The target is a NIPSNAP domain-containing protein from Actinomycetota, possibly a single domain of it.

Target sequence: MLEMGFFRVREAKVDDLRSWMKEIEDREGEVLETFRNEGTRHERAFLLEGSDGPVLVYVMEVDDPEKARRAYADSKLPIDAEHRRVMGEVLVGGAEAEELLNISARRER

Starting nanobody, numbered sequentially along the chain: QVQLQESGGGLVQPGGSLRLSCAASGSTSTINDMGWYRQAPGKQRELVAAIAISGITDYADSVKGRFTISRDNAKNTVYLQMNSLKPEDTAVYYCTAFDVVTGTQYWGQGTQVTVSS

Here is the predicted structure of the unmutated complex.
């Protein structure tokens, strides 16, 4: 399943967000352990710069979104604890987005 | 799940003051940001002020220097001190809380603030 997340980023913390995302890429082995625990197959993150301020957009391919959220929330892995801390510093809240279309080529029929 | 209970709205004269309070209850351990949005008739809802558990604050330009957000982390309660109120501040004020782990934004029911002679 594809899951999307839209989050407003504190203007003063955009560079901290960029630095953290680069650090995550350098720690791929730890990220892959998180993915196994969550059932995550792919993750991409984008920073949108707009007139209403920066928005972080996550795109995640996960087997079960609810299981993934619980696994992340309960994770004791150091990288996940760090990620929760960093996101608490750089995010100010959710951003509004309207889903207009959701079509999947996956036919399990 | 998180419940938000707002209080402190009302009618006040221009130049007056009000203090809004909002208490969060329920599954609050991952609530990172709390704050206030407002919506005036015919306008979109806008951020007024937000405060992180760390104490980092954000304010709309229109309220800087007049409004002060604070929080009591032990009580999971956020406060908005509104001074030098103007007719333009008339709106429904919504408490909000953001769970950084689940990405969920919670909203209160809103409290009316009216600034009028």

Every structure and binding outcome here is a computed prediction, with no experiment behind it.

Round 1 swaps the nanobody's Asp33 to Asn in CDR1 and Val101 to Thr in CDR3. I'd call the pair a predicted winner over the starting design. Asp33 forms a salt bridge with the target's Arg10. Asn keeps a hydrogen bond there and adds bonds to the backbone of target Gly88 and Leu91, plausibly because an amide can donate as well as accept. The binder's Asn32 loses its own bond to Gly88. Thr101 still rests against target Ala73 and Arg84 but leaves Tyr72. Both swaps enter the parent sequence, the best design so far, on which each round builds.

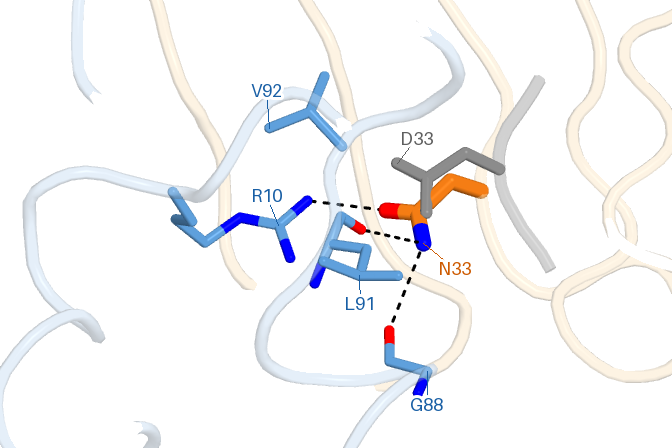
Asp33 to Asn near target Arg10, Gly88, Leu91 and Val92, with the old side chain gray, the new one orange and target residues blue. These views use one predicted model apiece and draw its polar contacts as dashes; the text goes by what most predictions agree on, which may be fewer bonds.

Round 2 changes Val100 to Trp and Gly103 to Thr, both in CDR3. This variant is predicted to be a far better binder than the parent sequence. Val100 reaches only the target's Met87 and Gly88. The much larger indole lies against target Phe7, Tyr58, His83, Arg84, Met87 and Leu91 and hydrogen-bonds to Tyr72, apparently filling a pocket between helices and strands. Thr103 sits against target Phe7, which glycine only grazes. The two swaps share the credit, and both are kept.

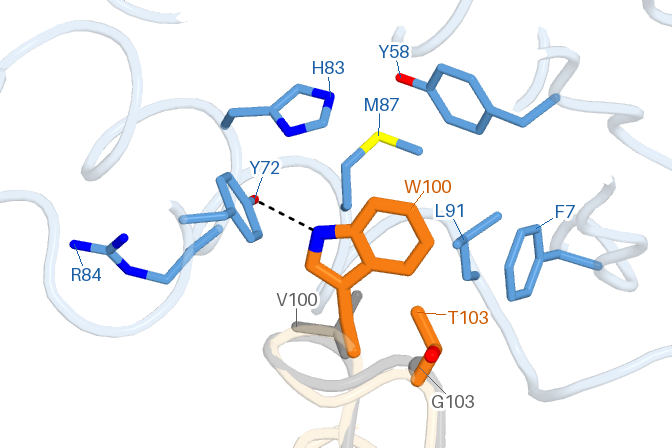
Val100 to Trp and Gly103 to Thr among target Phe7, Tyr58, Tyr72, His83, Arg84, Met87 and Leu91.

Round 3 tries Asn33 to Glu with Phe98 to Tyr in CDR3. These swaps may render the binder far less potent, as the model finds no reliable pose. In the parent, Asn33 bonds to the target's backbone and Phe98 nestles against target Phe7, Leu91 and Gly93. Glu cannot donate hydrogen bonds as Asn does, and a hydroxyl may fit poorly on that nonpolar patch. Neither is kept.

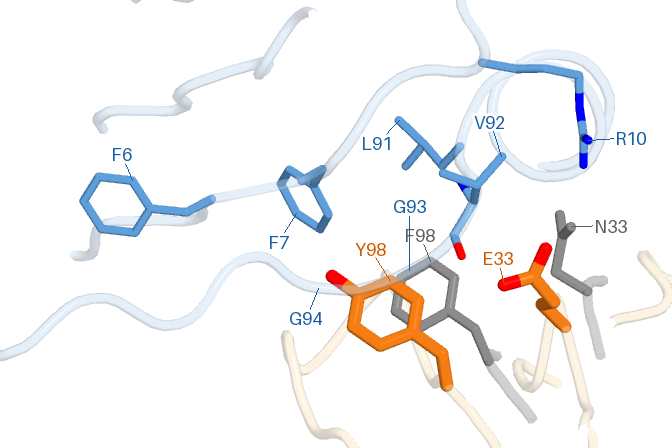
Phe98 to Tyr and Asn33 to Glu near target Phe7, Arg10, Leu91 and Gly93.

Round 4 pairs Ile56 to Asn in CDR2 with Phe98 to Leu. From what the model says, this likely diminishes binding greatly. Asn56 stays against the target's Arg10 and bonds to Glu89, but loses isoleucine's contact with Lys13. Leu98 keeps target Phe7 and Leu91 without reaching Gly93. A new bond from binder Tyr37 to the backbone of target Gly94 does not seem to compensate, and the parent stands.

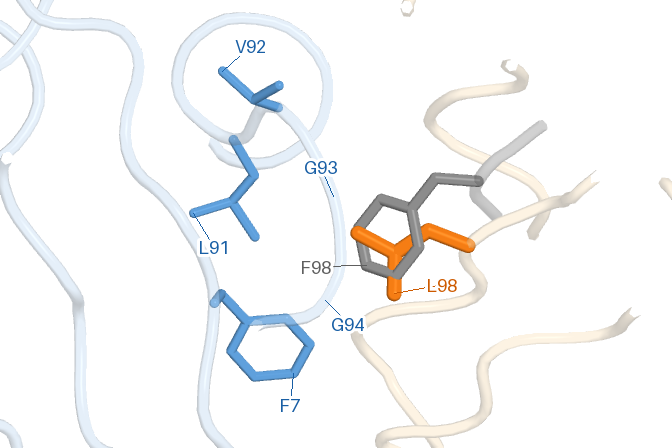
Phe98 to Leu beside target Phe7, Leu91 and Gly93.

Round 5 swaps Ala52 to Tyr in CDR2 and Thr102 to Ser in CDR3. I'd call this a predicted loser by a wide margin. Tyr52 leans on the target's Arg10, which alanine only brushes. The binder's Asn33 trades its bond to Arg10 for one to the backbone of target Val92, and binder Ser54 loses its bond to target Glu89. Position 102 has little contact as either residue. The lost bonds could matter, but the cause is unclear, and both swaps are dropped.

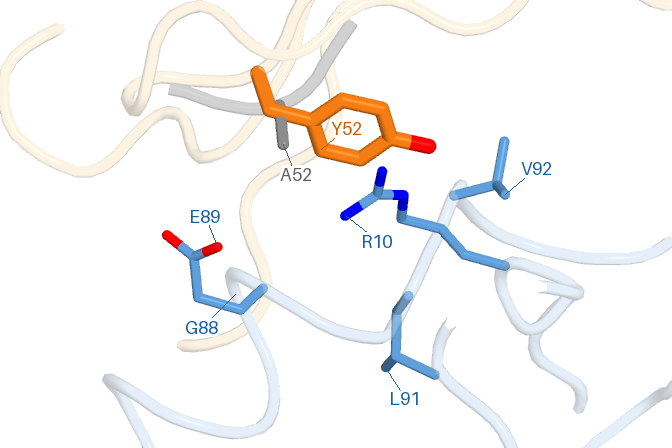
Ala52 to Tyr near target Arg10, Glu89 and Val92.

Round 6 combines Ala52 to Tyr with Thr103 to Gly. The variant is expected to bind far worse than the parent sequence, and its pose is too uncertain to read. Glycine removes the side chain that meets the target's Phe7 and may loosen CDR3, though the tyrosine could also contribute. The parent is unchanged.

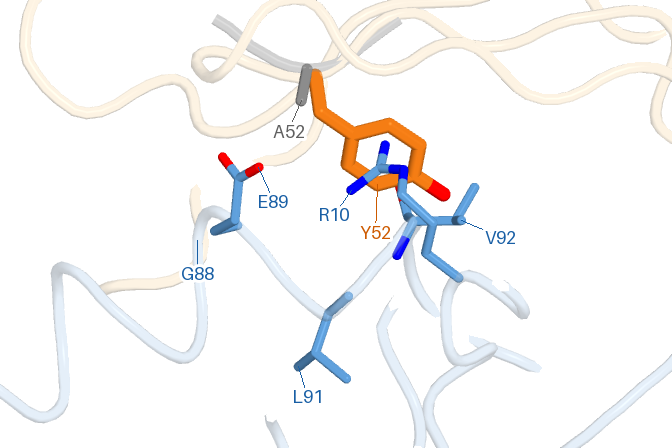
Ala52 to Tyr, laid onto the earlier design's pose, near target Arg10, Glu89 and Val92.

Round 7 combines Ala52 to Tyr with Ile56 to Glu. In the prediction, these swaps make the binder more potent than the parent sequence. Tyr52 again lies against the target's Arg10, with the same hydrogen-bond changes at binder Asn33 and Ser54 as in round 5. The difference is that Glu56 forms salt bridges with target Arg10 and Lys13, where isoleucine offers only nonpolar contact. Matching the charge of this basic loop plausibly makes the tyrosine worthwhile, so a residue is best judged with its neighbors. Both swaps join the parent.

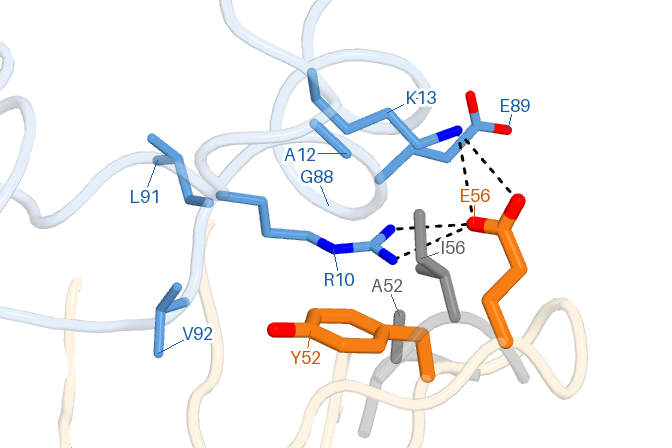
Ile56 to Glu and Ala52 to Tyr near target Arg10, Lys13, Glu89 and Val92.

Round 8 changes Asp58 to Gly in CDR2 and Thr103 to Ser. According to the model, binding likely falls sharply. Gly58 gives up aspartate's salt bridge with the target's Arg10, and Ser103, lacking threonine's methyl group, only skims target Phe7. Either loss could be responsible, and neither swap is kept.

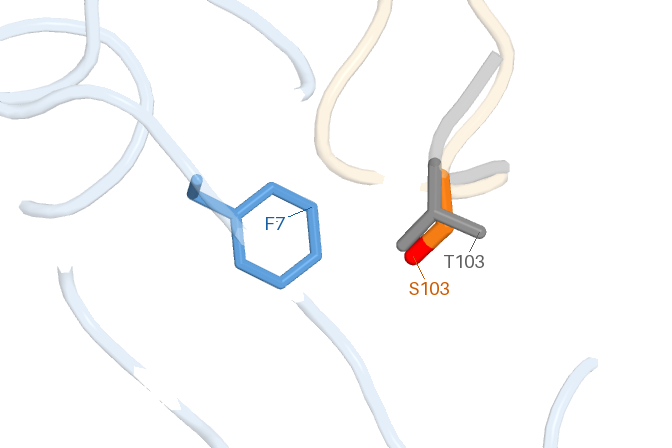
Thr103 to Ser beside target Phe7.

Round 9 reverts Tyr52 to Ala and Trp100 to Val. I'd call this a heavy predicted loss. Ala52 scarcely reaches the target's Arg10, and Val100 falls back to target Met87 and Gly88, leaving the aromatic residues that Trp touches. The pose shifts, and binder Asn33 and Tyr37 pick up bonds to target Arg10 and Arg8, respectively. Those seem a poor exchange for a filled pocket, and the parent stands.

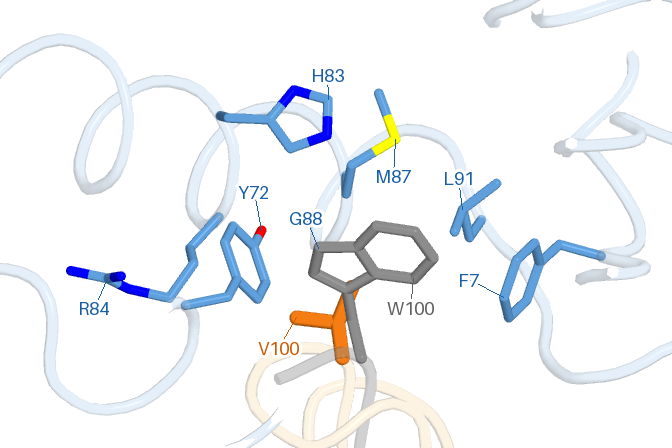
Trp100 to Val among target Phe7, Tyr72, His83, Met87, Gly88 and Leu91.

Round 10 swaps Tyr52 to Asp and Glu56 to Asp. This variant is modelled as a much worse binder than the parent sequence. Asp52 forms salt bridges with the target's Arg10 and Lys13, while the shorter Asp56 keeps the Lys13 bridge but holds Arg10 through a backbone hydrogen bond. Binder Asn33 trades its bond to the backbone of target Val92 for bonds at Gly88 and Glu89. These contacts look favorable and do not explain the drop, although crowding acidic groups may carry a cost. Both swaps are discarded.

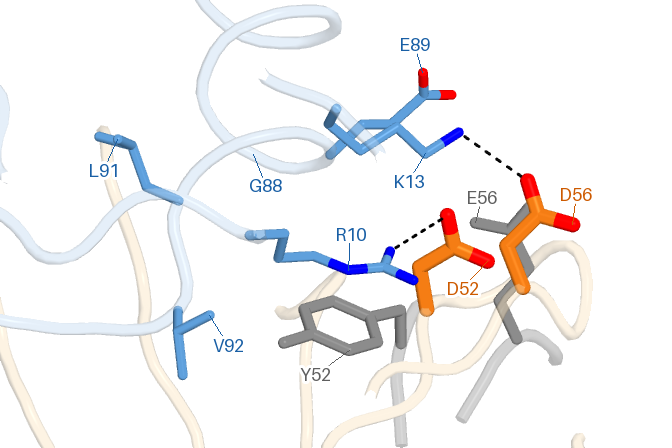
Tyr52 to Asp and Glu56 to Asp near target Arg10, Lys13, Glu89 and Val92.

Round 11 tries Glu56 to Tyr and Thr57 to Ile in CDR2. The pair may render the binder far less potent, by the model's estimate. Tyr56 touches the target's Arg10 but cannot replace the salt bridges to Arg10 and Lys13. Position 57 goes from faint contact with Arg10 to nothing steady. The lost charge is the more visible explanation, and neither swap carries forward.

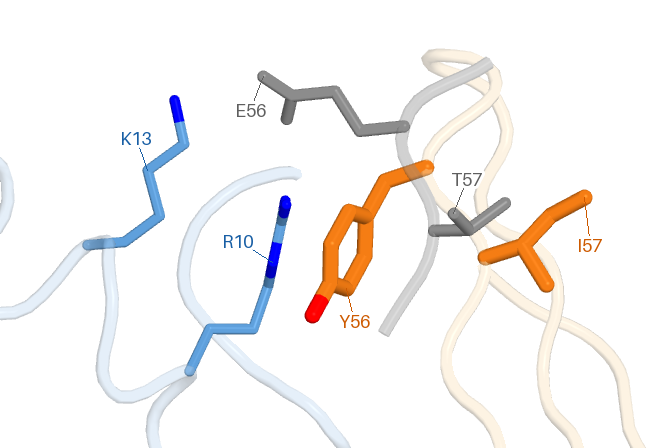
Glu56 to Tyr and Thr57 to Ile near target Arg10 and Lys13.

Round 12 pairs Asn33 to Gln with Phe98 to Glu. The model suggests that this greatly weakens binding, and it gives no dependable pose. Gln keeps the amide but may be too long to bond to the backbone of target Leu91 and Val92 as Asn does. Glu98 would bring a charge to the nonpolar patch around target Phe7. The parent stays.

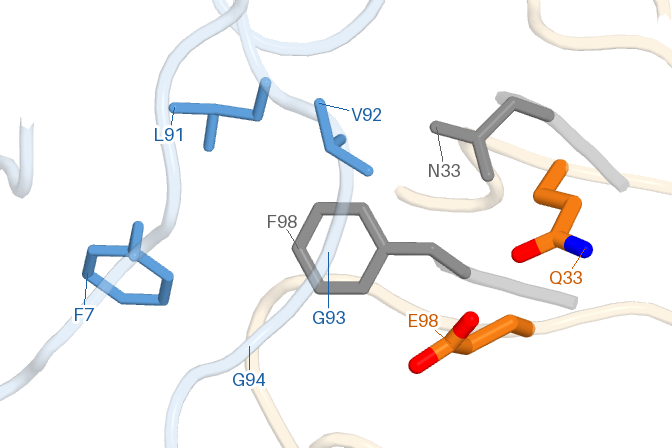
Phe98 to Glu and Asn33 to Gln near target Phe7, Leu91, Val92 and Gly93.

Round 13 changes Asn33 to Leu and Thr103 to Gln. I'd call the pair a predicted loser, though a milder one than round 12. Leu33 is close to Asn in size and touches the target's Val92, but its side chain cannot bond to the backbone there. Gln103 keeps the contact with target Phe7, so the missing hydrogen bonds are the likelier cause. Neither swap is retained.

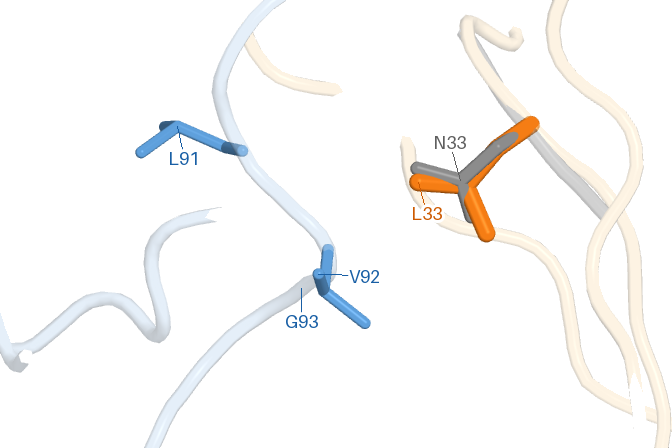
Asn33 to Leu beside target Leu91, Val92 and Gly93.

Round 14 swaps Asn32 to Ser in CDR1 and Glu56 to Arg. The variant is computed to bind far worse than the parent sequence, with no trustworthy placement on the target. Arg56 would face the like charges of target Arg10 and Lys13, probably turning attraction into repulsion. Ser32 might also lose asparagine's contact with target Gly88. Both are dropped.

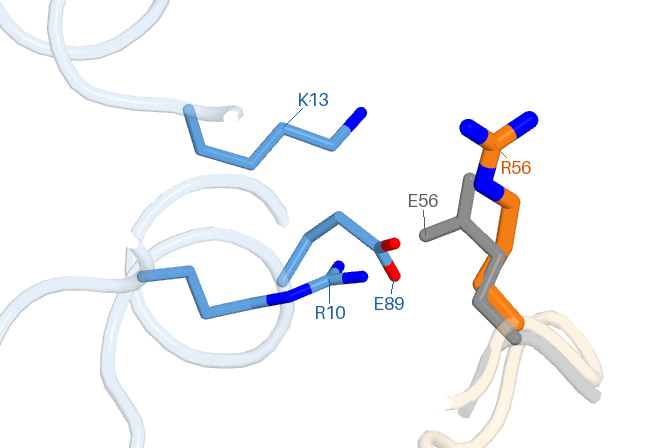
Glu56 to Arg near target Arg10, Lys13 and Glu89.

Round 15 tries Tyr52 to Arg with Phe98 to Thr. These swaps are expected to leave the binder far less potent, and the model cannot settle on a pose. Arg52 would put a positive charge where tyrosine meets the target's Arg10, and Thr98 is probably too small to cover target Phe7, Leu91 and Gly93. The parent is unchanged.

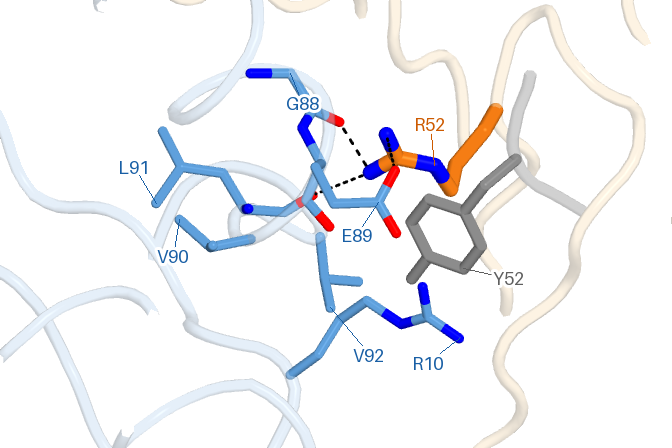
Tyr52 to Arg near target Arg10, Glu89 and Val92.

Round 16 combines Tyr52 to Asp with Trp100 to Met. From what the model says, binding likely suffers badly. Asp52 adds a salt bridge with the target's Arg10, but Met100 retains only target Met87 and Leu91, losing the aromatic contacts and the bond to Tyr72. A flexible hydrophobic chain seems a poor substitute for the broad indole, even with small gains elsewhere. Neither swap is kept.

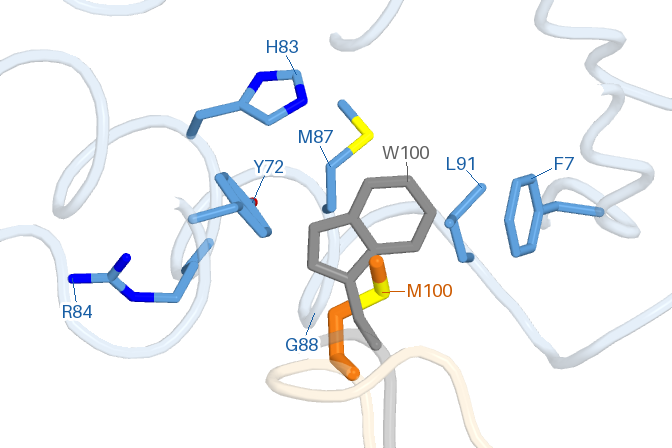
Trp100 to Met among target Phe7, Tyr72, His83, Arg84, Met87 and Leu91.

Round 17 swaps Tyr52 to Ala and Thr57 to Ile. I'd call this a large predicted setback. Both new residues only graze the target's Arg10. Binder Asn32 and Asn33 regain bonds to target Gly88 and Arg10, respectively, while binder Trp100 loses touch with target His83. Since Glu56 is still present, the result hints that Tyr52 contributes, but Ile57 could be the cause. The parent stands.

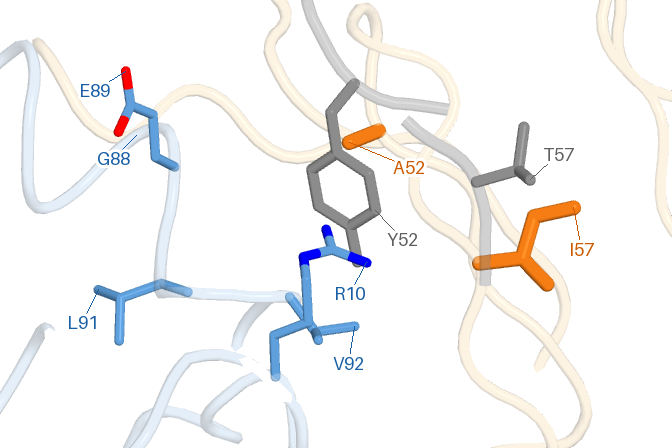
Tyr52 to Ala and Thr57 to Ile, shown with target Arg10, Gly88 and Val92.

Round 18 changes Thr101 to Val and Gln105 to Ala in CDR3. This variant is predicted to be a worse binder than the parent sequence. Val101 touches the target's Ala73 and Arg84 just as threonine does, but Ala105 loses glutamine's hydrogen bond to the backbone of target Gly94. Binder Trp100 also slips off target Arg84, while binder Phe98 gains target Val92. The lost bond is a plausible cause, and both swaps are dropped.

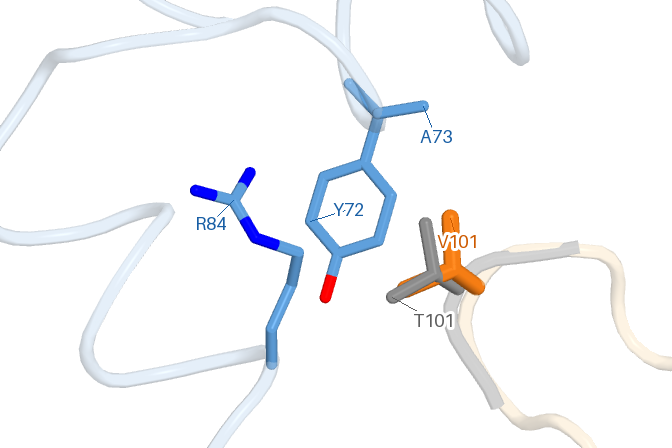
Thr101 to Val near target Tyr72, Ala73 and Arg84.

The best design overall comes from round 7 and carries Asn33, Tyr52, Glu56, Trp100, Thr101 and Thr103. It is predicted to bind far better than the starting nanobody, with a confidently modelled interface.

Final sequence: QVQLQESGGGLVQPGGSLRLSCAASGSTSTINNMGWYRQAPGKQRELVAAIYISGETDYADSVKGRFTISRDNAKNTVYLQMNSLKPEDTAVYYCTAFDWTTTTQYWGQGTQVTVSS

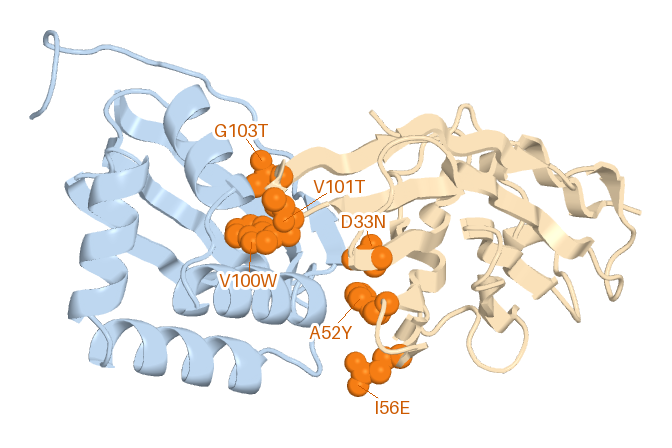
The whole final complex, with the target pale blue, the binder pale orange and side chains that differ from the start as orange spheres.

Because the swaps come in pairs, preferences at single positions remain inferences. The predictions favor a large aromatic, Trp, at binder position 100, filling the pocket lined by target Phe7, Tyr58, Tyr72, His83, Arg84, Met87 and Leu91. Nearby, they favor Phe98 and Thr103 against target Phe7, and Thr101 against target Ala73 and Arg84. The target's basic loop at Arg10 and Lys13 is best met by the binder's acidic Glu56 and Asp58, with Tyr52 alongside Arg10 when Glu56 is present. The backbone of target Leu91, Val92 and Gly94 suits amides, supplied by binder Asn33 and Gln105.

The predictions disfavor positive charge at binder positions 52 and 56, extra acid at 52, smaller side chains at 100 or 103, and replacing Asn33 with Glu, Gln or Leu. Every variant that replaces Phe98 also fares far worse.